# Mutating a minibinder against a DUF3846 domain-containing protein

The target is a DUF3846 domain-containing protein from Staphylococcaceae.

Target sequence: MSKFLVYEYLSKSLKEIEFNHELDFLSVAYRSIQCEWIEYATLTPTIDIIVDGEGALKENNYINTIYDKQLDRVQFLFGNLMFVGFENGKTVGLSEKQINYIKDNVIVDTIPIEVYKALK

Starting binder: PTVLEKLEEYDEIASENLDEGFEFILEEVRKRLPPEKAEKFIKVLREVYRYALREIPSEEDVIDLLRIILFFILASLSPDGKIRLPRRGDN

The two are predicted to dock like this:
């Protein structure tokens, strides 16, 4: 049984999602992110974030700030986020250590797009 | 100072006085932007603060909202604050 973490930006909640090894993880990703095309962002060398690949082209009322306090690194991403493992060039489920890393070191929160745009 | 050092400084100030926490944020904006741009952005931040004070019943939640905004400000004006390019998709 494999796990991902999904950040739902409307509720500002981080949820664990389990998937059966017999199920296609891509279908889980598309359902969780609710998009027709996914793209990947790097969080750490072993953890990726799956996002809506067309998210920046859509009308968005909110934007997420993702900060890794261990790496002192920040990203701005739209929509729901799915944290996944990355091993040997492949997307894999998160280990328990990776789940704990995210919960302990990664701050994700969501601001109105107007605040983001006003800074530009 | 790192992003975390500034957030910790904010936490100490805002826990004692929310208005002083907000003024700390405004001062960080003024330090990082030309005066004309800073004042335009500050105008938006004051409206957000007024809205938060009116609509959010918990002072702790207002402190937390302002912290997230400060976090965004510090990240946006940092050389490392950028959206990383995604890997090729696995669609």
């Amino acid at each position: 049984m494999s796990k991902f973490l999904v950040y739902e930006y409307l509720s500002k909640s981080l949820k664990e999602i389990e998937f059966n090894h017999e199920l296609d993880f891509l279908s889980v990703a598309y359902r969780s992110i609710q998009c027709e095309w996914i793209e990947y962002a790097t969080l750490t060398p072993t953890i990726d974030i799956i996002v809506d690949g067309e998210g920046a082209l859509k009308e968005n009322n909110y934007i997420n700030t993702i900060y890794d306090k261990q790496l002192d690194r920040v990203q701005f991403l739209f929509g729901n986020l799915m944290f996944v493992g990355f091993e040997n060039g492949k997307t894999v489920g998160l280990s328990e250590k990776q789940i704990n890393y995210i919960k302990d070191n990664v701050i994700v929160d969501t601001i109105p797009i107007e605040v983001y745009k006003a800074l530009k | 100072p790192t992003v975390l050092e500034k957030l910790e400084e904010y936490d100490e100030i805002a826990s004692e006085n929310l208005d002083e926490g907000f003024e700390f944020i405004l001062e960080e904006v003024r330090k990082r932007l030309p005066p004309e741009k800073a004042e335009k952005f500050i105008k938006v931040l004051r409206e957000v603060y007024r809205y938060a004070l009116r609509e959010i019943p918990s002072e702790e939640d207002v402190i937390d909202l302002l912290r997230i905004i400060l976090f965004f400000i510090l990240a946006s004006l940092s050389p490392d604050g950028k959206i990383r390019l995604p890997r090729r998709g696995d669609n």

Nothing here is measured in a lab: every structure and every effect on binding is a model's prediction.

## S76F

Set against the starting design, the S76F candidate is predicted to be the inferior binder. The binder's S76, on helix 4, only grazes the target's F76 and L119. Phenylalanine might seem a natural partner for those hydrophobic residues, but the model cannot place this candidate on the target with confidence. There may be too little room for the ring, though no reliable contacts are available to show it. The starting design remains the running best.

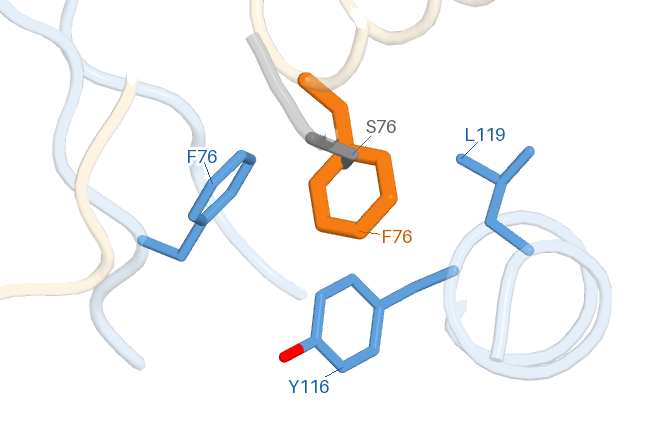
Binder mutation S76F, with the old side chain in gray, the new one in orange, and target residues F76, Y116 and L119 in blue. Each close-up shows one of several predicted models, with close polar atoms joined by dashes; the description keeps to bonds found in a majority of the models.

## L65F

The L65F candidate is predicted to bind the target better. Leucine at this helix 4 position has no lasting contact with the target, whereas phenylalanine rests against the target's P112. Aromatic rings often pair well with the ring of proline, which may be part of the benefit.

The binder also shifts on the target, bringing its I68 against target K12 and its R84 into a salt bridge with target D72, so the gain may extend beyond the mutated site. L65F is carried forward.

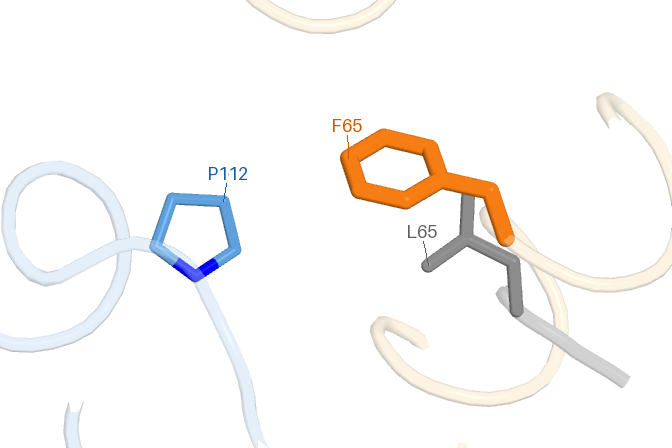
Binder mutation L65F beside target residue P112.

## F72S

In predicted binding, the F72S candidate underperforms the running best. The binder's F72 reaches from helix 4 into a hydrophobic patch formed by the target's F76, I111, V115, Y116 and L119. With serine there, the model finds no convincing arrangement of the complex. A small, polar side chain probably leaves bare the surface that the ring covers, and F72 stays.

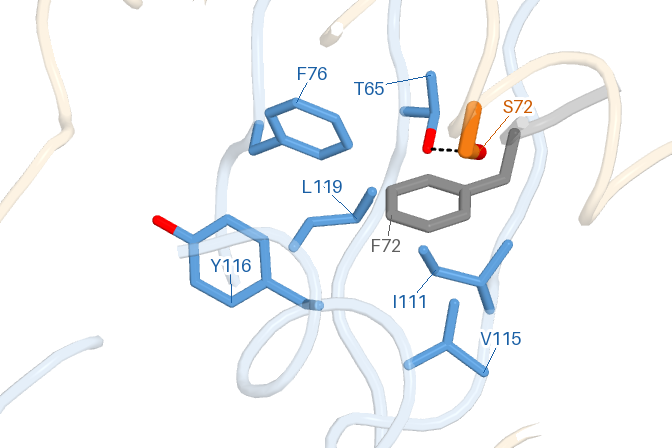
Binder mutation F72S among target residues F76, I111, V115, Y116 and L119.

## R87L

R87L leaves the binder's predicted hold on the target about as it was. R87 sits in a binder loop and has no consistent partner on the target. Leucine makes contact with the target's R73, but elsewhere the binder's I68 loses touch with target K12. These changes may offset each other, or each may count for little. The mutation is not kept.

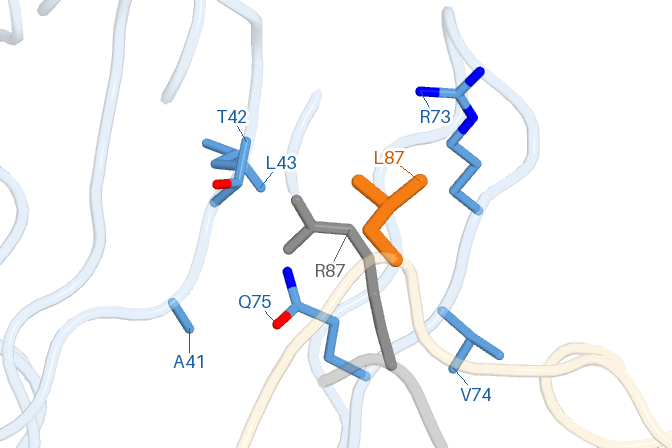
Binder mutation R87L with nearby target residues, including R73, V74 and Q75.

## F41D

When the F41D candidate is compared with the running best, its computed binding is far inferior. F41, on binder helix 3, lies against V115, A118 and L119, the nonpolar face of a target helix. The aspartate version yields no trustworthy complex. The likely cost is twofold: the ring's hydrophobic contact disappears, and a charge that prefers water would face side chains that cannot compensate for burying it. F41 is retained.

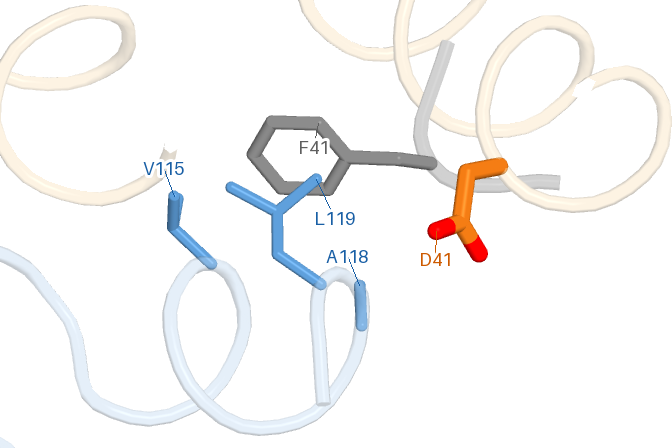
Binder mutation F41D opposite target residues V115, A118 and L119.

## K37T

The K37T candidate is expected to bind the target far worse. K37, also on binder helix 3, only brushes the target's L119, yet with threonine the model no longer settles on a binding mode. So faint a contact does not explain so large a drop. One possibility is that threonine, which branches close to the backbone and is less at home in helices, disturbs the binder itself. K37 stays.

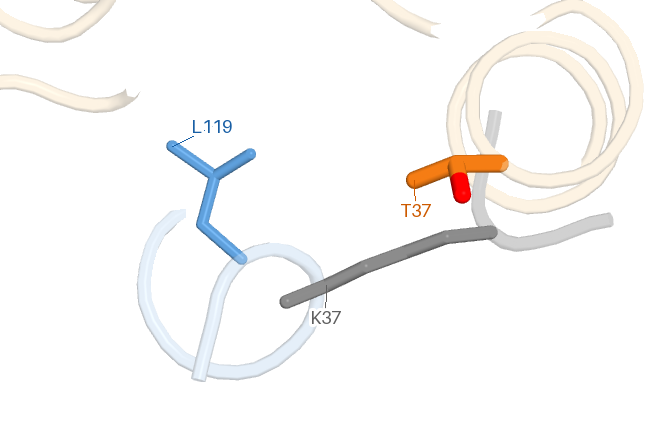
Binder mutation K37T near target residue L119.

## I69L

The I69L candidate's modelled binding falls short of the running best. I69, on binder helix 4, meets the target's I111 and V115, while the leucine version cannot be positioned reliably. The two side chains share their size and hydrophobic character but branch at different carbons, which suggests that shape matters here. The running best keeps its isoleucine.

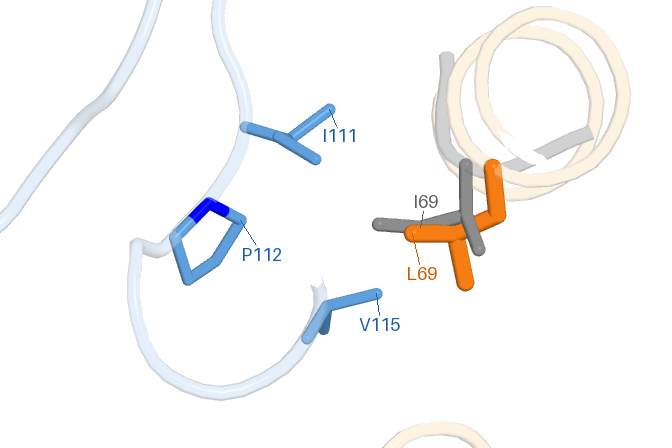
Binder mutation I69L with target residues I111, P112 and V115.

## R84N

R84N leaves the predicted hold on the target looser than that of the running best. From its loop, the binder's R84 forms a salt bridge with target D72 and leans on target V74. Asparagine is shorter and uncharged, so it cannot supply that salt bridge. This is a plausible cause of the decline, although the candidate's placement is too uncertain to say what asparagine does instead. R84 is retained.

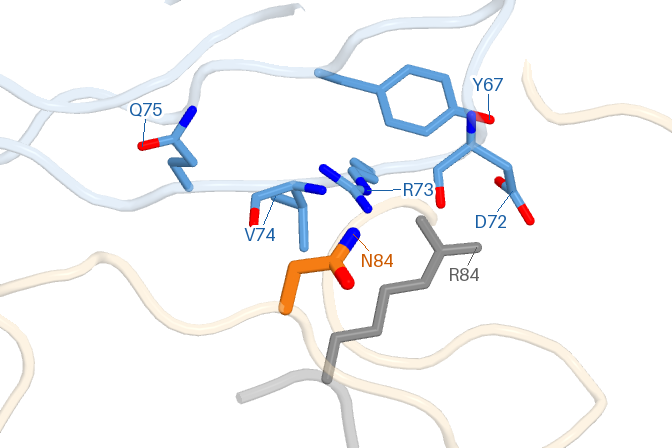
Binder mutation R84N, laid onto the earlier design's pose, with target residues including D72, R73 and V74.

## Y51R+I68A

Set against the running best, the Y51R+I68A candidate shows far superior predicted binding. On binder helix 3, Y51 has no stable contact with the target, but arginine forms a salt bridge with target E114. On helix 4, I68 touches target K12 and D109, and the smaller alanine keeps only D109.

New contacts appear elsewhere too: binder L4 meets target I107, binder L45 meets target V115, and binder V48 meets target E114. The charge pair may draw helix 3 in, and the smaller side chain may let the surfaces sit closer. Neither mutation is tried alone, so the credit cannot be divided. Both join L65F in the running best.

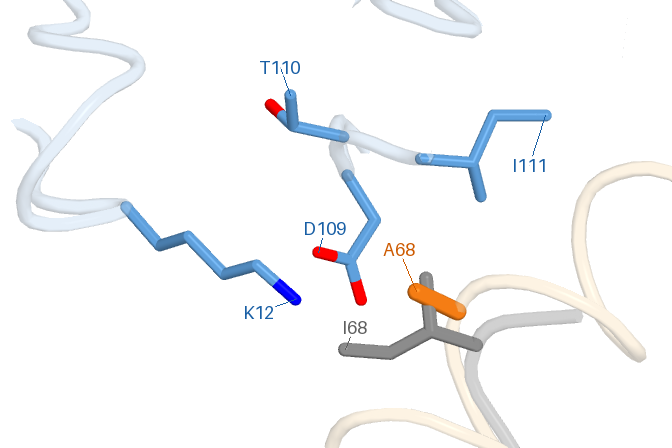
Binder mutation I68A with target residues K12, D109, T110 and I111.

## F71H+S76M

The F71H+S76M candidate is predicted to bind the target far worse. F71, on binder helix 4, spreads across the target's strand residues T65, Y67, I107, V108 and D109. Histidine adds a hydrogen bond to D109 but gives up Y67 and V108. Further along the helix, methionine presses against target F76, L119 and K120, where serine only skims F76 and L119.

Other contacts fall away: binder L4 with target I107, binder L33 with target L119, and binder A75 with target Y67. The new interactions apparently do not make up for the lost packing, but this candidate cannot tell us how much each mutation costs. Neither is kept.

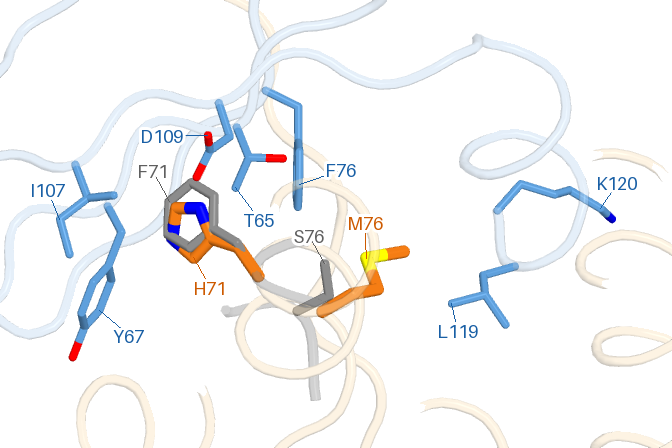
Binder mutations F71H+S76M with target residues T65, Y67, F76, I107, D109, L119 and K120.

## F71R

The F71R candidate's computed binding underperforms the running best. Arginine keeps contact with the target's Y67, I107 and D109 and forms a salt bridge with D109, but it loses T65 and V108. The binder shifts, so that its V44 meets target E114 and its F72 meets target T65, while its L4 and L33 part from target I107 and L119, respectively.

Even with an acidic residue within reach, this stretch of the target seems to prefer a flat, nonpolar ring to a complementary charge. F71 stays.

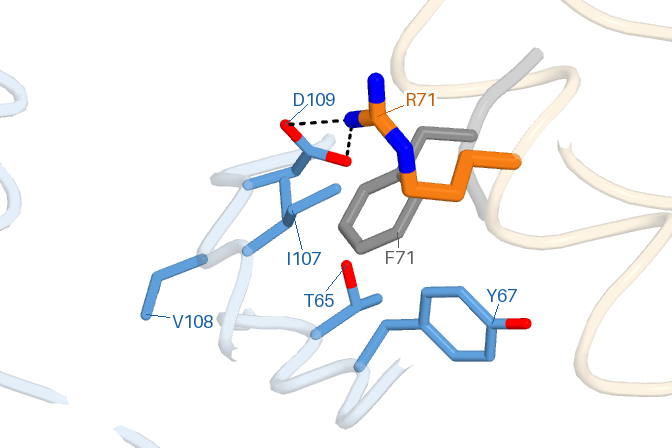
Binder mutation F71R over target residues T65, Y67, I107, V108 and D109.

## F71W

F71W leaves the modelled hold on the target far looser than that of the running best. Tryptophan is aromatic and larger than phenylalanine, yet it keeps only target T65, Y67 and I107, losing V108 and D109. Binder R84 gains contact with target V74, but binder L4, L33 and A75 separate from target I107, L119 and Y67, respectively.

The histidine, arginine and tryptophan candidates all lose the contact with target V108, along with those made by binder L4 and L33. Phenylalanine may have the particular shape that fits these strands while letting the rest of the interface close, and it is retained.

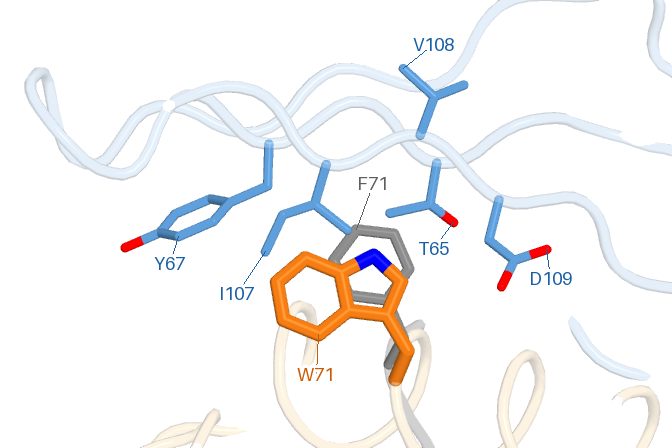
Binder mutation F71W over target residues T65, Y67, I107, V108 and D109.

## F72Y

Compared with the running best, the F72Y candidate is essentially indistinguishable in predicted binding. Tyrosine preserves the ring's contacts with target F76, I111, V115, Y116 and L119, and adds a hydrogen bond to the backbone of Y116. A hydroxyl must trade away bonds to water to make such a bond, which may be why no benefit appears. Together with F72S, this suggests that covering the hydrophobic patch is what counts. The running best keeps F72.

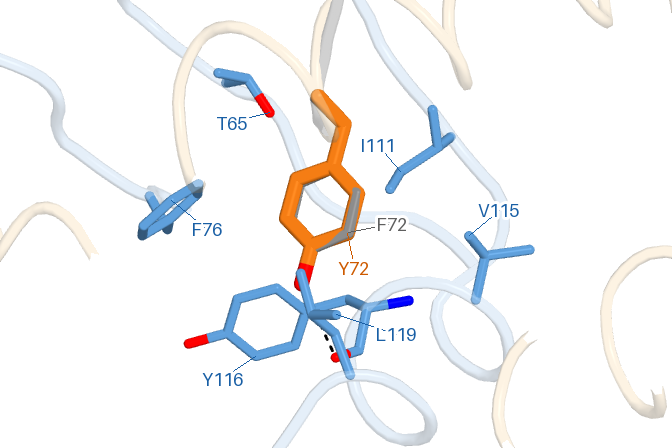
Binder mutation F72Y among target residues F76, I111, V115, Y116 and L119.

## L77I

The L77I candidate is computed to bind the target better. Position 77 lies in the binder loop just after helix 4, and both leucine and isoleucine touch the target's L119. The differences appear further along the chain: binder R84 gains a hydrogen bond to the backbone of target D72 and a contact with target V74, and binder L85 settles against target Y116.

Isoleucine's branch near the backbone restricts the conformations a chain can take, and it may steer the loop into a better fit. L77I is carried forward.

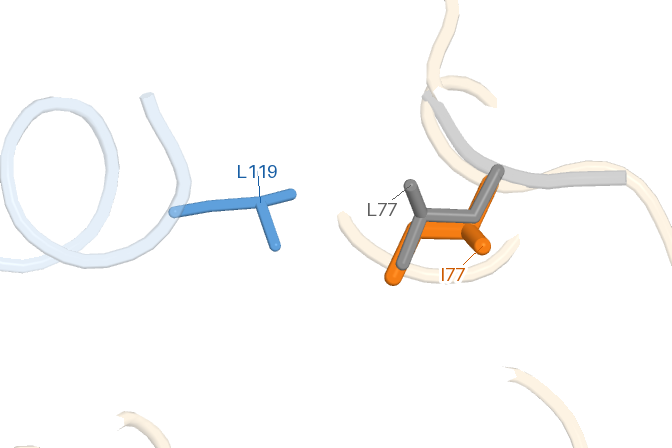
Binder mutation L77I beside target residue L119.

## I83L

The I83L candidate's predicted binding parallels that of the running best. The binder's loop residue I83 makes only glancing contact with target L119, and leucine engages it more fully. Binder F41, F72 and I77 already surround L119, so there may be little left to gain from covering it further. The mutation is not kept.

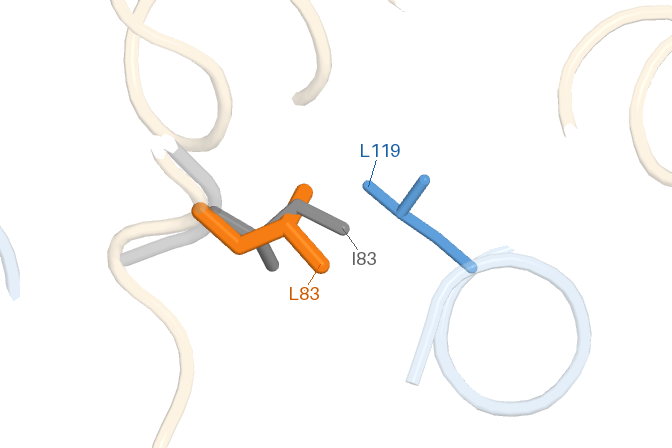
Binder mutation I83L beside target residue L119.

## F41Y

F41Y leaves the expected hold on the target much as it was. Tyrosine on binder helix 3 keeps the contacts with target V115, A118 and L119 and adds a hydrogen bond to the backbone of V115. As at position 72, the extra bond brings no clear advantage. The contrast with F41D suggests that a polar group is tolerated here as long as the ring still covers the nonpolar surface. F41 stays.

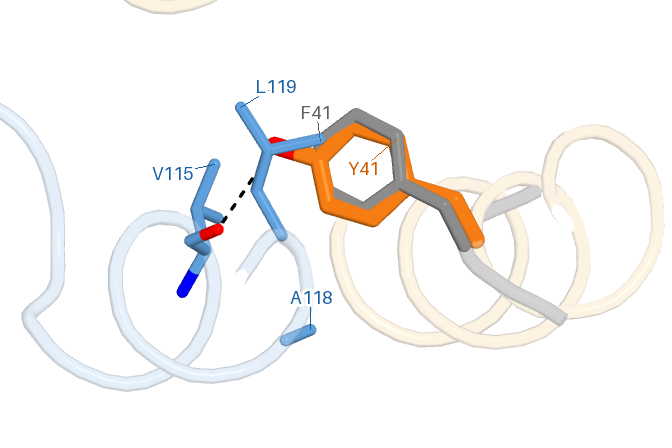
Binder mutation F41Y opposite target residues V115, A118 and L119.

## D64R

Set against the running best, the D64R candidate shows about the same predicted binding. Aspartate and arginine at this position on binder helix 4 both scarcely reach the target's K12. Reversing a charge next to a lysine could be costly in a close pair, so the lack of an effect suggests that this position is too peripheral to matter much. D64 is retained.

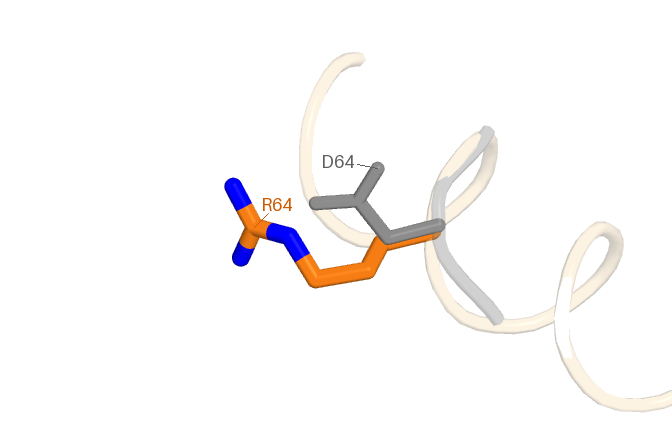
Binder mutation D64R, with no target residue close enough to be drawn.

## The final design: Y51R+L65F+I68A+L77I

The best design overall carries Y51R+L65F+I68A+L77I. It is predicted to bind far better than the starting design, and the model is confident in its interface.

Final binder: PTVLEKLEEYDEIASENLDEGFEFILEEVRKRLPPEKAEKFIKVLREVYRRALREIPSEEDVIDFLRAILFFILASISPDGKIRLPRRGDN

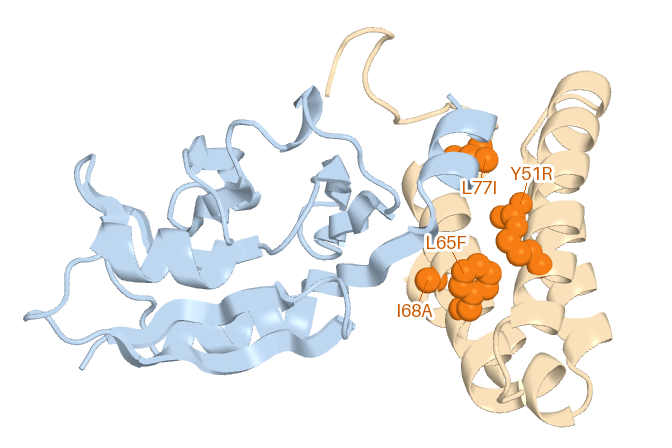
The whole final complex, with the target in pale blue, the binder in pale orange, and the side chains that differ from the start as orange spheres.

## What this target wants from a binder

The predictions favor a hydrophobic interface built around aromatic rings. Binder position 41 covers the target's V115, A118 and L119, and position 72 covers its F76, I111, V115, Y116 and L119. Phenylalanine and tyrosine serve about equally at both. Position 71, over the target strands carrying T65, Y67 and I107 to D109, is more selective, with phenylalanine the best of the residues tried. Phenylalanine is also preferred to leucine at position 65, where it reaches target P112.

Around that core, the predictions favor arginine at binder position 84, paired with target D72. They also favor arginine at 51, paired with target E114, in combination with alanine at 68. Isoleucine is preferred to leucine at both 69, against target V115, and 77, against target L119.

The changes they disfavor are small polar or charged replacements for the binder's rings at 41 and 72, arginine or tryptophan at 71, phenylalanine at 76, threonine at 37 and asparagine at 84. An added polar interaction is not enough by itself: new hydrogen bonds at 41 and 72 leave predicted binding about level, and a salt bridge at 71 comes with lost packing and weaker predicted binding.